# Designing a minibinder against L-xylulose reductase: a strand-by-strand review

## How the starting design sat

The target was L-xylulose reductase from Neoheterodontei, an enzyme of the short-chain dehydrogenase/reductase family; the chain used here may be only one domain of it. The binder was a 64-residue minibinder built largely from strands. Each mutation below was tried on the reference, meaning the best design so far. The structures and the outcomes are both a model's plausible forecasts, and no experiment has checked them.

Target sequence: MSFDFSGKSVLVTGATRGIGLGLTRALVKYGGTVYALGSNKELLDALIEEYGDRVISVHVNLVDWGATRAALEQLPPMNGLVNNAGVSYAWVPSLDAPKDIIDKTLSVNLMAQINVTQVIGKKMVEAGNGGSIVNVSSINGIKLCESAWPTIYRRLRLI

Starting binder sequence: DVEGFDIEDFNFEYDPESDSNIGVAETDDAKAIAVLFPEEGKVIFLVPDKDGNLSIYAERLPPQ

The two are predicted to dock like this:
Amino acid sequence: MSFDFSGKSVLVTGATRGIGLGLTRALVKYGGTVYALGSNKELLDALIEEYGDRVISVHVNLVDWGATRAALEQLPPMNGLVNNAGVSYAWVPSLDAPKDIIDKTLSVNLMAQINVTQVIGKKMVEAGNGGSIVNVSSINGIKLCESAWPTIYRRLRLI
Amino acid sequence: DVEGFDIEDFNFEYDPESDSNIGVAETDDAKAIAVLFPEEGKVIFLVPDKDGNLSIYAERLPPQ
Repeated sequence: MSFDFSGKSVLVTGATRGIGLGLTRALVKYGGTVYALGSNKELLDALIEEYGDRVISVHVNLVDWGATRAALEQLPPMNGLVNNAGVSYAWVPSLDAPKDIIDKTLSVNLMAQINVTQVIGKKMVEAGNGGSIVNVSSINGIKLCESAWPTIYRRLRLI
Repeated sequence: DVEGFDIEDFNFEYDPESDSNIGVAETDDAKAIAVLFPEEGKVIFLVPDKDGNLSIYAERLPPQ
């Protein structure tokens, strides 16, 4: 019998590119249902054509607080939430970043994440079935003092 | 660490469809998936918990 996540639903923000897309494809490959959230309707439609009923589109721009809440309140409770949507202005060094770029980065990478987590997390609590929320996005256009990252390298063995 | 699984437990294989390394790990009681995103320096684990719920973890890969 193959391994699968049948009966598990996961909401993925920024689902049409990068980590979000890769994770969406992996979840579907192993039997999960993905609610794919993104602002690009054409890319969302392509995912639905590829995966059928395994992908449900949530077409919303996360900077719109109210529209985001309205779209998410209609969804069933999720087993997982992946906050992956984000913007990066890596070509703008953090020490030189204009305030408007900083504000846009925080709006997408932080405020939207909080908004989504409030709605989806509340549904998880109300359903009483547990759930997992993971935050993948970063504020790469705003680099803070860098420190040594946790040492998980010794646990990763390729081969 | 993820509960019940070490990253060493995952048998990673390249998946051309997602252009990423996907690992599957199995114990007597559970199965899990890990997805490597080397360019982003991250790994995402999809792990069943004791109650049959899905746990999702993100960890940073150390510099190579």

In the starting design, binder strands 3, 4 and 5 supplied most of the contacts. They covered a largely greasy patch of the target made of F3 and F5 near its N-terminus, the helix residues I19, G22, L23 and L27, and the strand residues V10, V82 and V134. At the centre, the binder's L46 nestled among F5, L23 and L27, while its I33 met F3, F5 and Y30. The binder's F37 lay on I19 and G22, and its I44 lay on L23.

Polar contacts framed this patch. The binder's D15 formed a salt bridge with the target's K29, and the side chain of its K42 hydrogen-bonded to the backbone of V136. The backbones of the binder's G52 and I56 hydrogen-bonded to K8 and S132.

## Strand 5 and the charged contact at K29

The first design carried R60L, near the end of binder strand 5. R60 had made no lasting contact with the target, so the mutation swapped a long, charged side chain for a greasy one at the margin. The design was predicted to bind about as well as the reference, which stayed in place. The pose moved, L60 only grazed the target's I159, and the neighbouring E59 picked up a salt bridge with R157. These new contacts lay outside the main patch, which may be why they brought no clear gain.

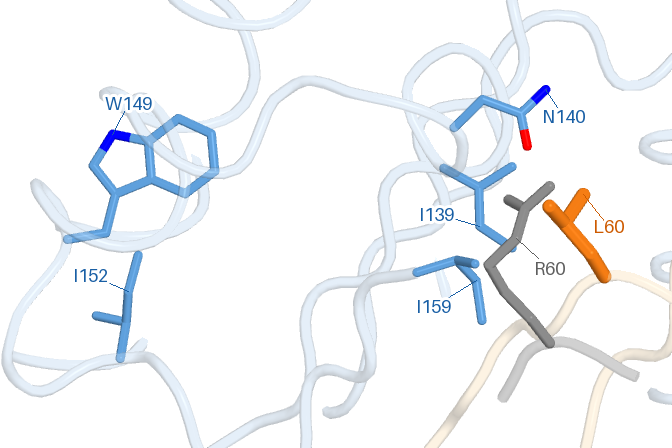
R60L in close-up, with the old side chain in gray, the new one in orange and the target's residues, including I139, W149, I152 and I159, in blue. The close-ups each come from a single predicted structure, whose polar contacts are dashed; the text follows the consensus of the predictions, so the two can differ.

I56V came next, further back along strand 5. I56 was well buried: its side chain lay against the target's V10, V82, S132 and V134, and its backbone hydrogen-bonded to S132. Valine keeps the greasy character but is slightly smaller. This design underperformed the reference in silico and was not carried forward. The backbone hydrogen bond to S132 survived, but the pose shifted and V56 kept packing only against V134. The smaller side chain probably filled this pocket less well.

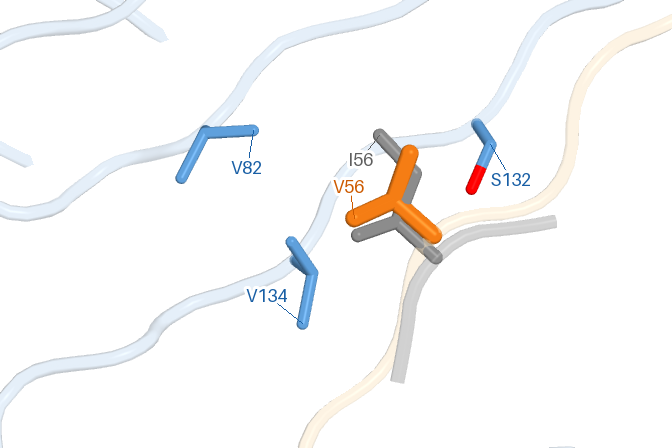
I56V in close-up, with the old binder laid onto the new pose and the target's V82, S132 and V134 drawn.

D15S tested the polar rim. D15, on binder strand 1, held the target's K29 through a salt bridge, and serine is polar but uncharged. The design came out level with the reference in the predictions, so D15 was retained. S15 still reached K29, now through a hydrogen bond. That remaining polar contact may have been enough to make up for the lost charge pairing.

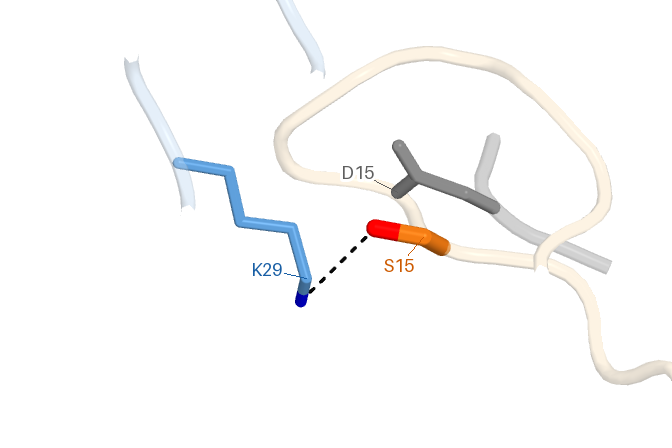
D15S in close-up, with the target's K29 drawn.

## The end of strand 5, the tail and the N-terminal loop

R60I returned to the end of strand 5 with a branched greasy residue in place of the arginine, which had no lasting partner on the target. Its predicted binding was again on a par with the reference, and the reference did not change. The pose shifted, but I60 found no lasting partner either. With both leucine and isoleucine giving level results, this position probably lay too far out for a greasy side chain to matter much.

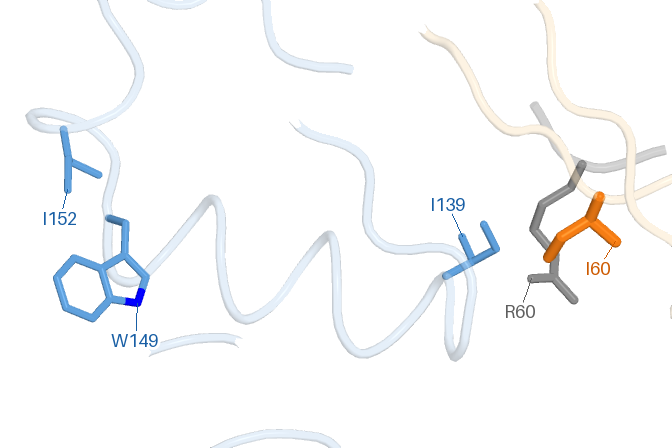
R60I in close-up, with the target's I139, W149 and I152 drawn.

Q64L changed the binder's last residue, in the loop after strand 5. Q64 had no steady contact with the target, and leucine replaced its polar side chain with a greasy one. In silico the design performed much like the reference, so Q64 stayed. L64 made no steady contact either, which fits a residue at the edge of the interface.

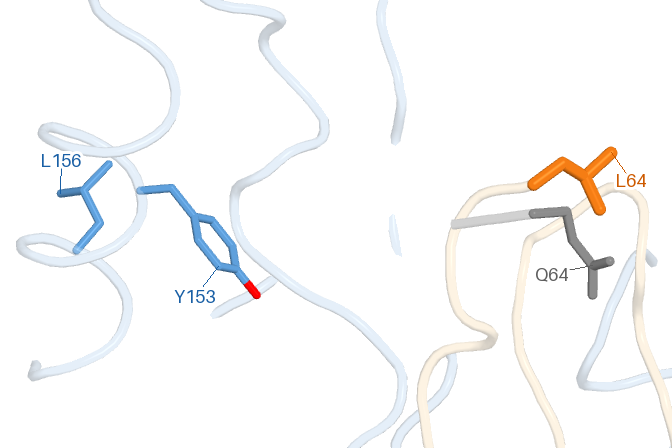
Q64L in close-up, with the target's Y153 and L156 drawn.

Q64W put a far larger, aromatic side chain at the same place, where the glutamine had touched nothing firmly. The model again predicted no real difference from the reference, and the mutation was dropped. Even tryptophan failed to settle on the target, so size alone did not seem to be enough to bring this tail into the interface.

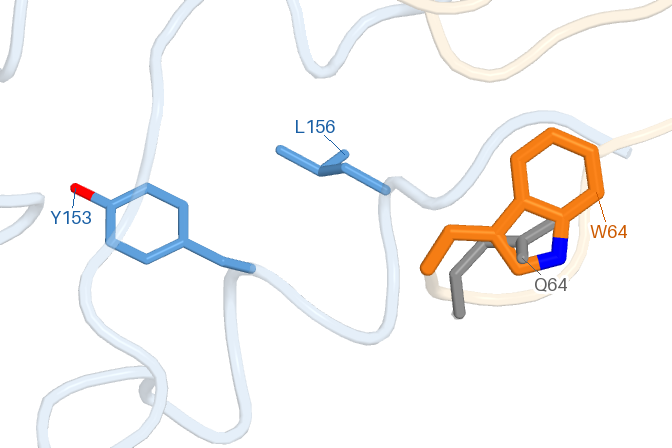
Q64W in close-up, with the target's Y153 and L156 drawn.

E8T moved to the N-terminal loop. E8 had no firm contact, and the mutation removed its negative charge while keeping a polar group. The design was predicted to match the reference, which was kept. T8 had no steady partner on the target, so the change probably passed largely unnoticed at the interface.

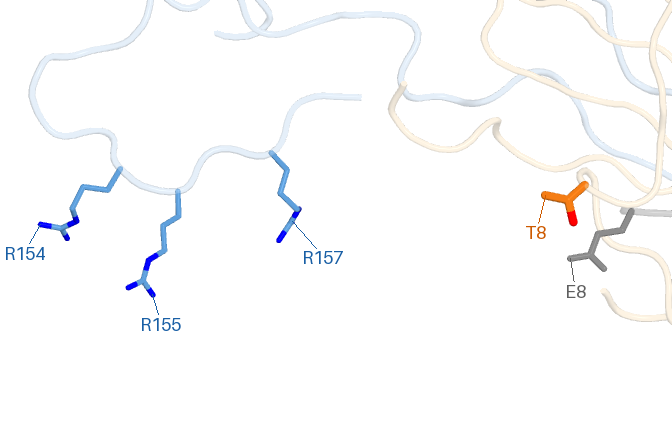
E8T in close-up, with the target's R154, R155 and R157 drawn.

## Strands 4 and 5 around F5

L54F worked closer to the centre. L54, on binder strand 5, rested on the target's F5, and phenylalanine offered a larger, aromatic surface at the same spot. The design was predicted to bind about as tightly as the reference, and L54 stayed. F54 kept F5 and added K8, V10 and N79. The pose shifted, however, and the binder's I56 lost its packing against V10 and V82. The gains at one strand 5 position were probably offset by the losses at the other.

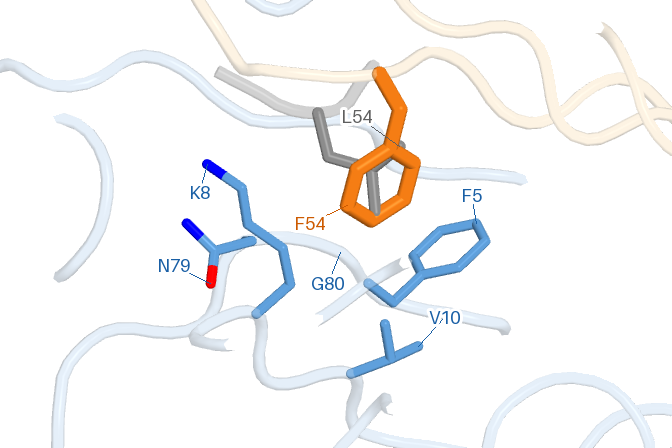
L54F in close-up, with the target's F5, K8, V10, N79 and G80 drawn.

L46G stripped the side chain from a central position on binder strand 4. L46 had packed against the target's F5, L23 and L27, joining the N-terminal strand to the helix. The design was predicted to bind more weakly than the reference, and L46 was retained. G46 made only a slight contact with F5. The pose shifted, and the binder's I44 and L54 gained contacts with V136 and N79, but these did not make up the difference. The loss of greasy surface at the centre is the likely reason.

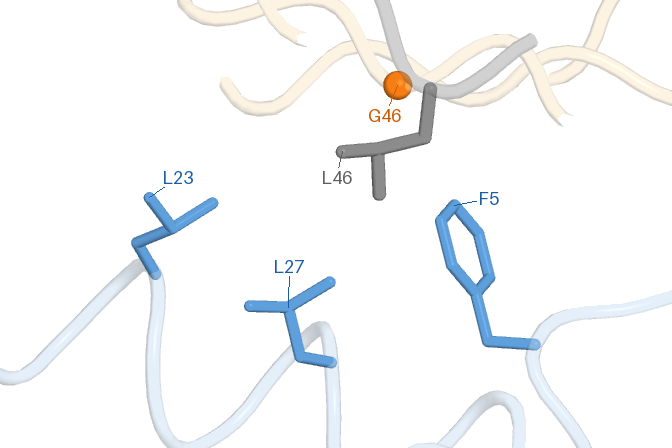
L46G in close-up, with the target's F5, L23 and L27 drawn.

## The rim, the N-terminus and strand 3

E59D shortened an acidic side chain near the end of strand 5 and kept its charge. E59 had no steady contact with the target in the reference. The prediction put the two designs level, and the reference stood. D59 did not gain a lasting contact, in keeping with a small change made outside the main contacts.

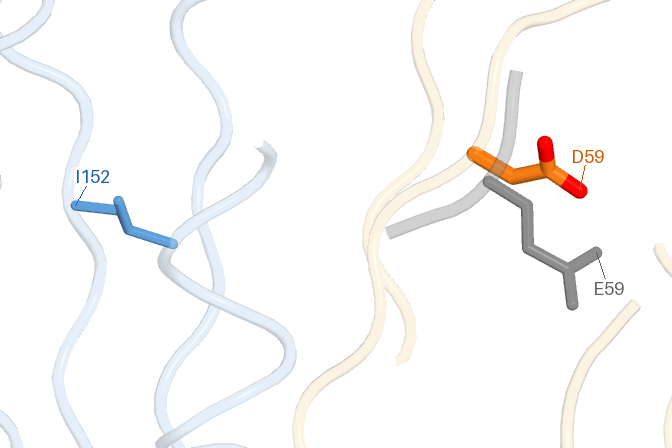
E59D in close-up, with the target's I152 drawn.

D1E lengthened the acidic side chain at the binder's first residue. D1 had only skimmed the target's R155. The design ranked alongside the reference in silico, and D1 was kept. E1 lost even that slight touch, so the original contact was probably contributing little.

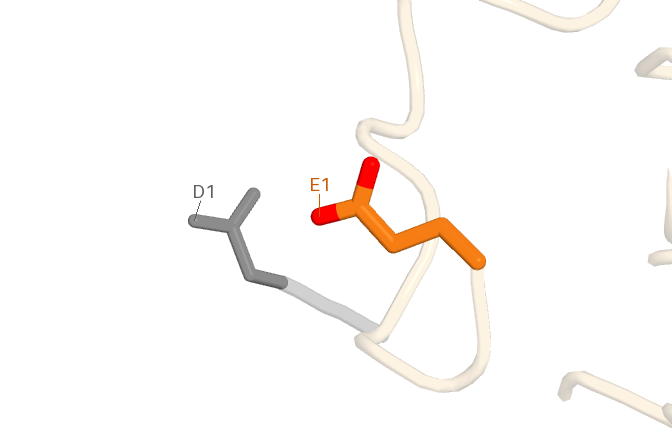
D1E in close-up, with the old binder laid onto the new pose; no target residue is close enough to be drawn.

K31E reversed a charge on binder strand 3. K31 had lain against the target's F3, near the edge of the greasy patch. Predicted binding was essentially unchanged, and the lysine stayed in the reference. E31 also lay against F3. Because F3 is uncharged, the sign of the charge facing it may have mattered little.

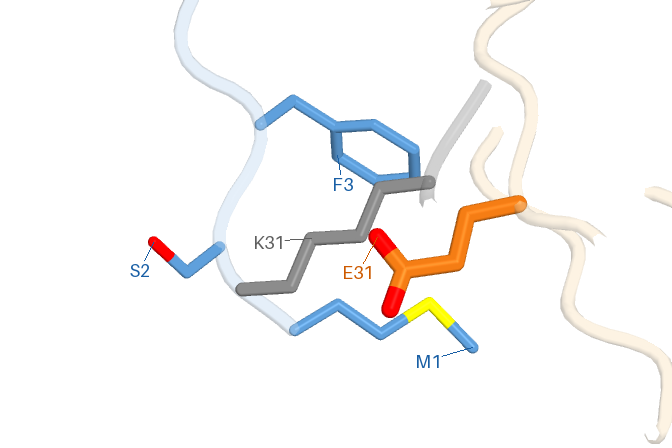
K31E in close-up, with the target's M1, S2 and F3 drawn.

D6G removed an acidic side chain from the N-terminal loop, where D6 had made no firm contact with the target. The model scarcely separated this design from the reference, which carried on as before. G6 had no steady contact either, so there was little at the interface for the mutation to disturb.

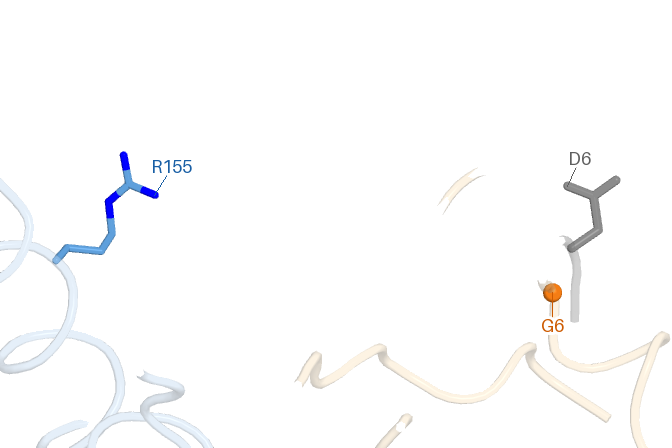
D6G in close-up, with the target's R155 drawn.

E17V exchanged an acidic residue for a greasy one in the loop after strand 1. E17 had lightly touched the target's R25 and Y51. The design neither outperformed nor underperformed the reference by any clear margin, and E17 was kept. V17 retained only the light touch on Y51, while the binder's V24 came to rest on F3. The old and new contacts at position 17 were both slight, which may explain the small effect.

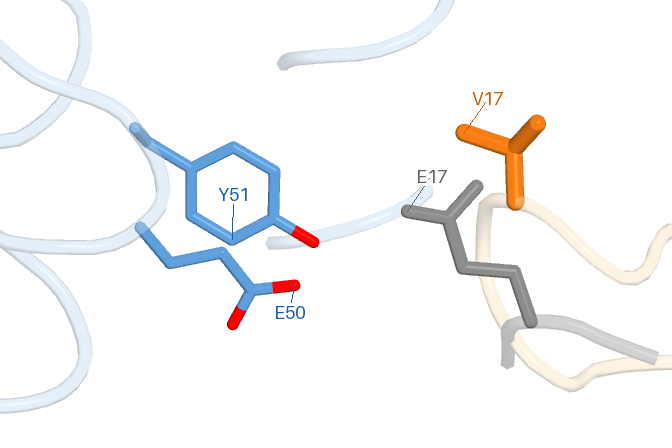
E17V in close-up, with the target's E50 and Y51 drawn.

## Strand 4 and a neighbouring turn

L46F returned to the centre of strand 4, where L46 packed against the target's F5, L23 and L27. Phenylalanine is larger than leucine and aromatic. This design was predicted to bind more tightly than the reference, by a plain margin, and became the new reference. F46 kept the same three partners. Elsewhere, the binder's I22 gained packing on A26, and its I56 gained packing on G80. The larger side chain probably covered more of the greasy surface.

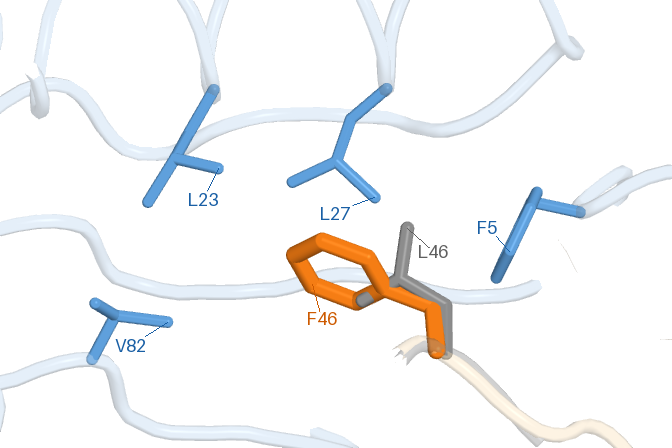
L46F in close-up, with the target's F5, L23, L27 and V82 drawn.

P48L was then added to the design carrying L46F. P48, two residues further along strand 4, had packed against the target's F3 and F5. The combined L46F/P48L design outperformed the reference in silico by a large margin and took its place. The pose shifted, and L48 kept F5, gave up F3 and gained K8. That exchange of one neighbour for another does not by itself explain so large a change. Proline is rigid and often fits poorly within strands, so leucine may have suited strand 4 better.

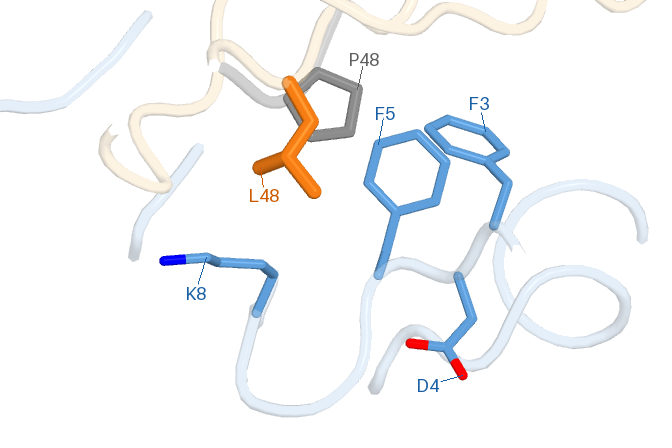
P48L in close-up, with the target's F3, D4, F5 and K8 drawn.

D28E was tried on the L46F/P48L design. D28 lay in the loop between binder strands 2 and 3 and had no steady contact with the target; glutamate kept its charge on a longer side chain. The design was predicted to do about as well as the reference, so D28 remained. E28 made no steady contact, and a change this conservative away from the target would be expected to have little effect.

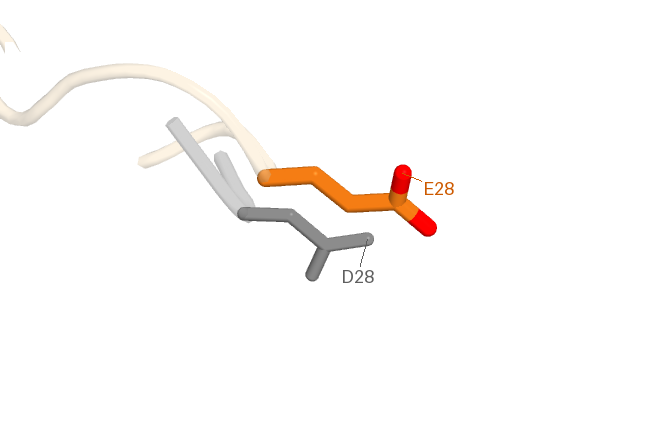
D28E in close-up; no target residue is close enough to be drawn.

The overall best was therefore L46F/P48L, predicted to bind far more tightly than the starting design.

Final binder sequence: DVEGFDIEDFNFEYDPESDSNIGVAETDDAKAIAVLFPEEGKVIFFVLDKDGNLSIYAERLPPQ

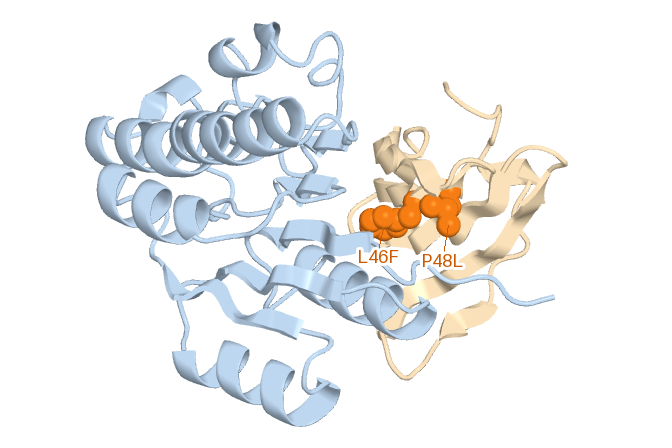
The whole final complex, with the target in pale blue, the binder in pale orange and the side chains that differ from the start shown as orange spheres.

## What this target wants from a binder

The predictions favor a broad greasy face centred on the target's F5 and the helix residues I19, L23 and L27. In the final model, the binder's I33, F37, I44, F46, L48, L54 and I56 carried most of that face.

Position 46 gave the clearest pattern. Glycine was predicted to be weaker than leucine, and phenylalanine stronger, so this spot appears to want a large greasy side chain. Position 48 favored leucine over proline by a wide margin, though that was tested only with F46 already present, and the contacts leave much of the gain unexplained. Position 56 favored isoleucine over the smaller valine. At position 54, leucine and phenylalanine came out level, a caution that a bigger side chain can cost contacts next door.

Polar contacts frame the face. In the final model, the side chain of the binder's K42 hydrogen-bonded to the backbone of V136, but no replacement was tried there. D15 met K29 through a salt bridge, yet serine did about as well, so a full charge does not seem essential. K31 tolerated a reversed charge beside F3.

The outer positions 1, 6, 8, 17, 28, 59, 60 and 64 gave level results for every mutation tried. The predictions therefore favor spending effort on strands 4 and 5, keeping their central side chains large and greasy, and avoiding cuts at positions 46 and 56.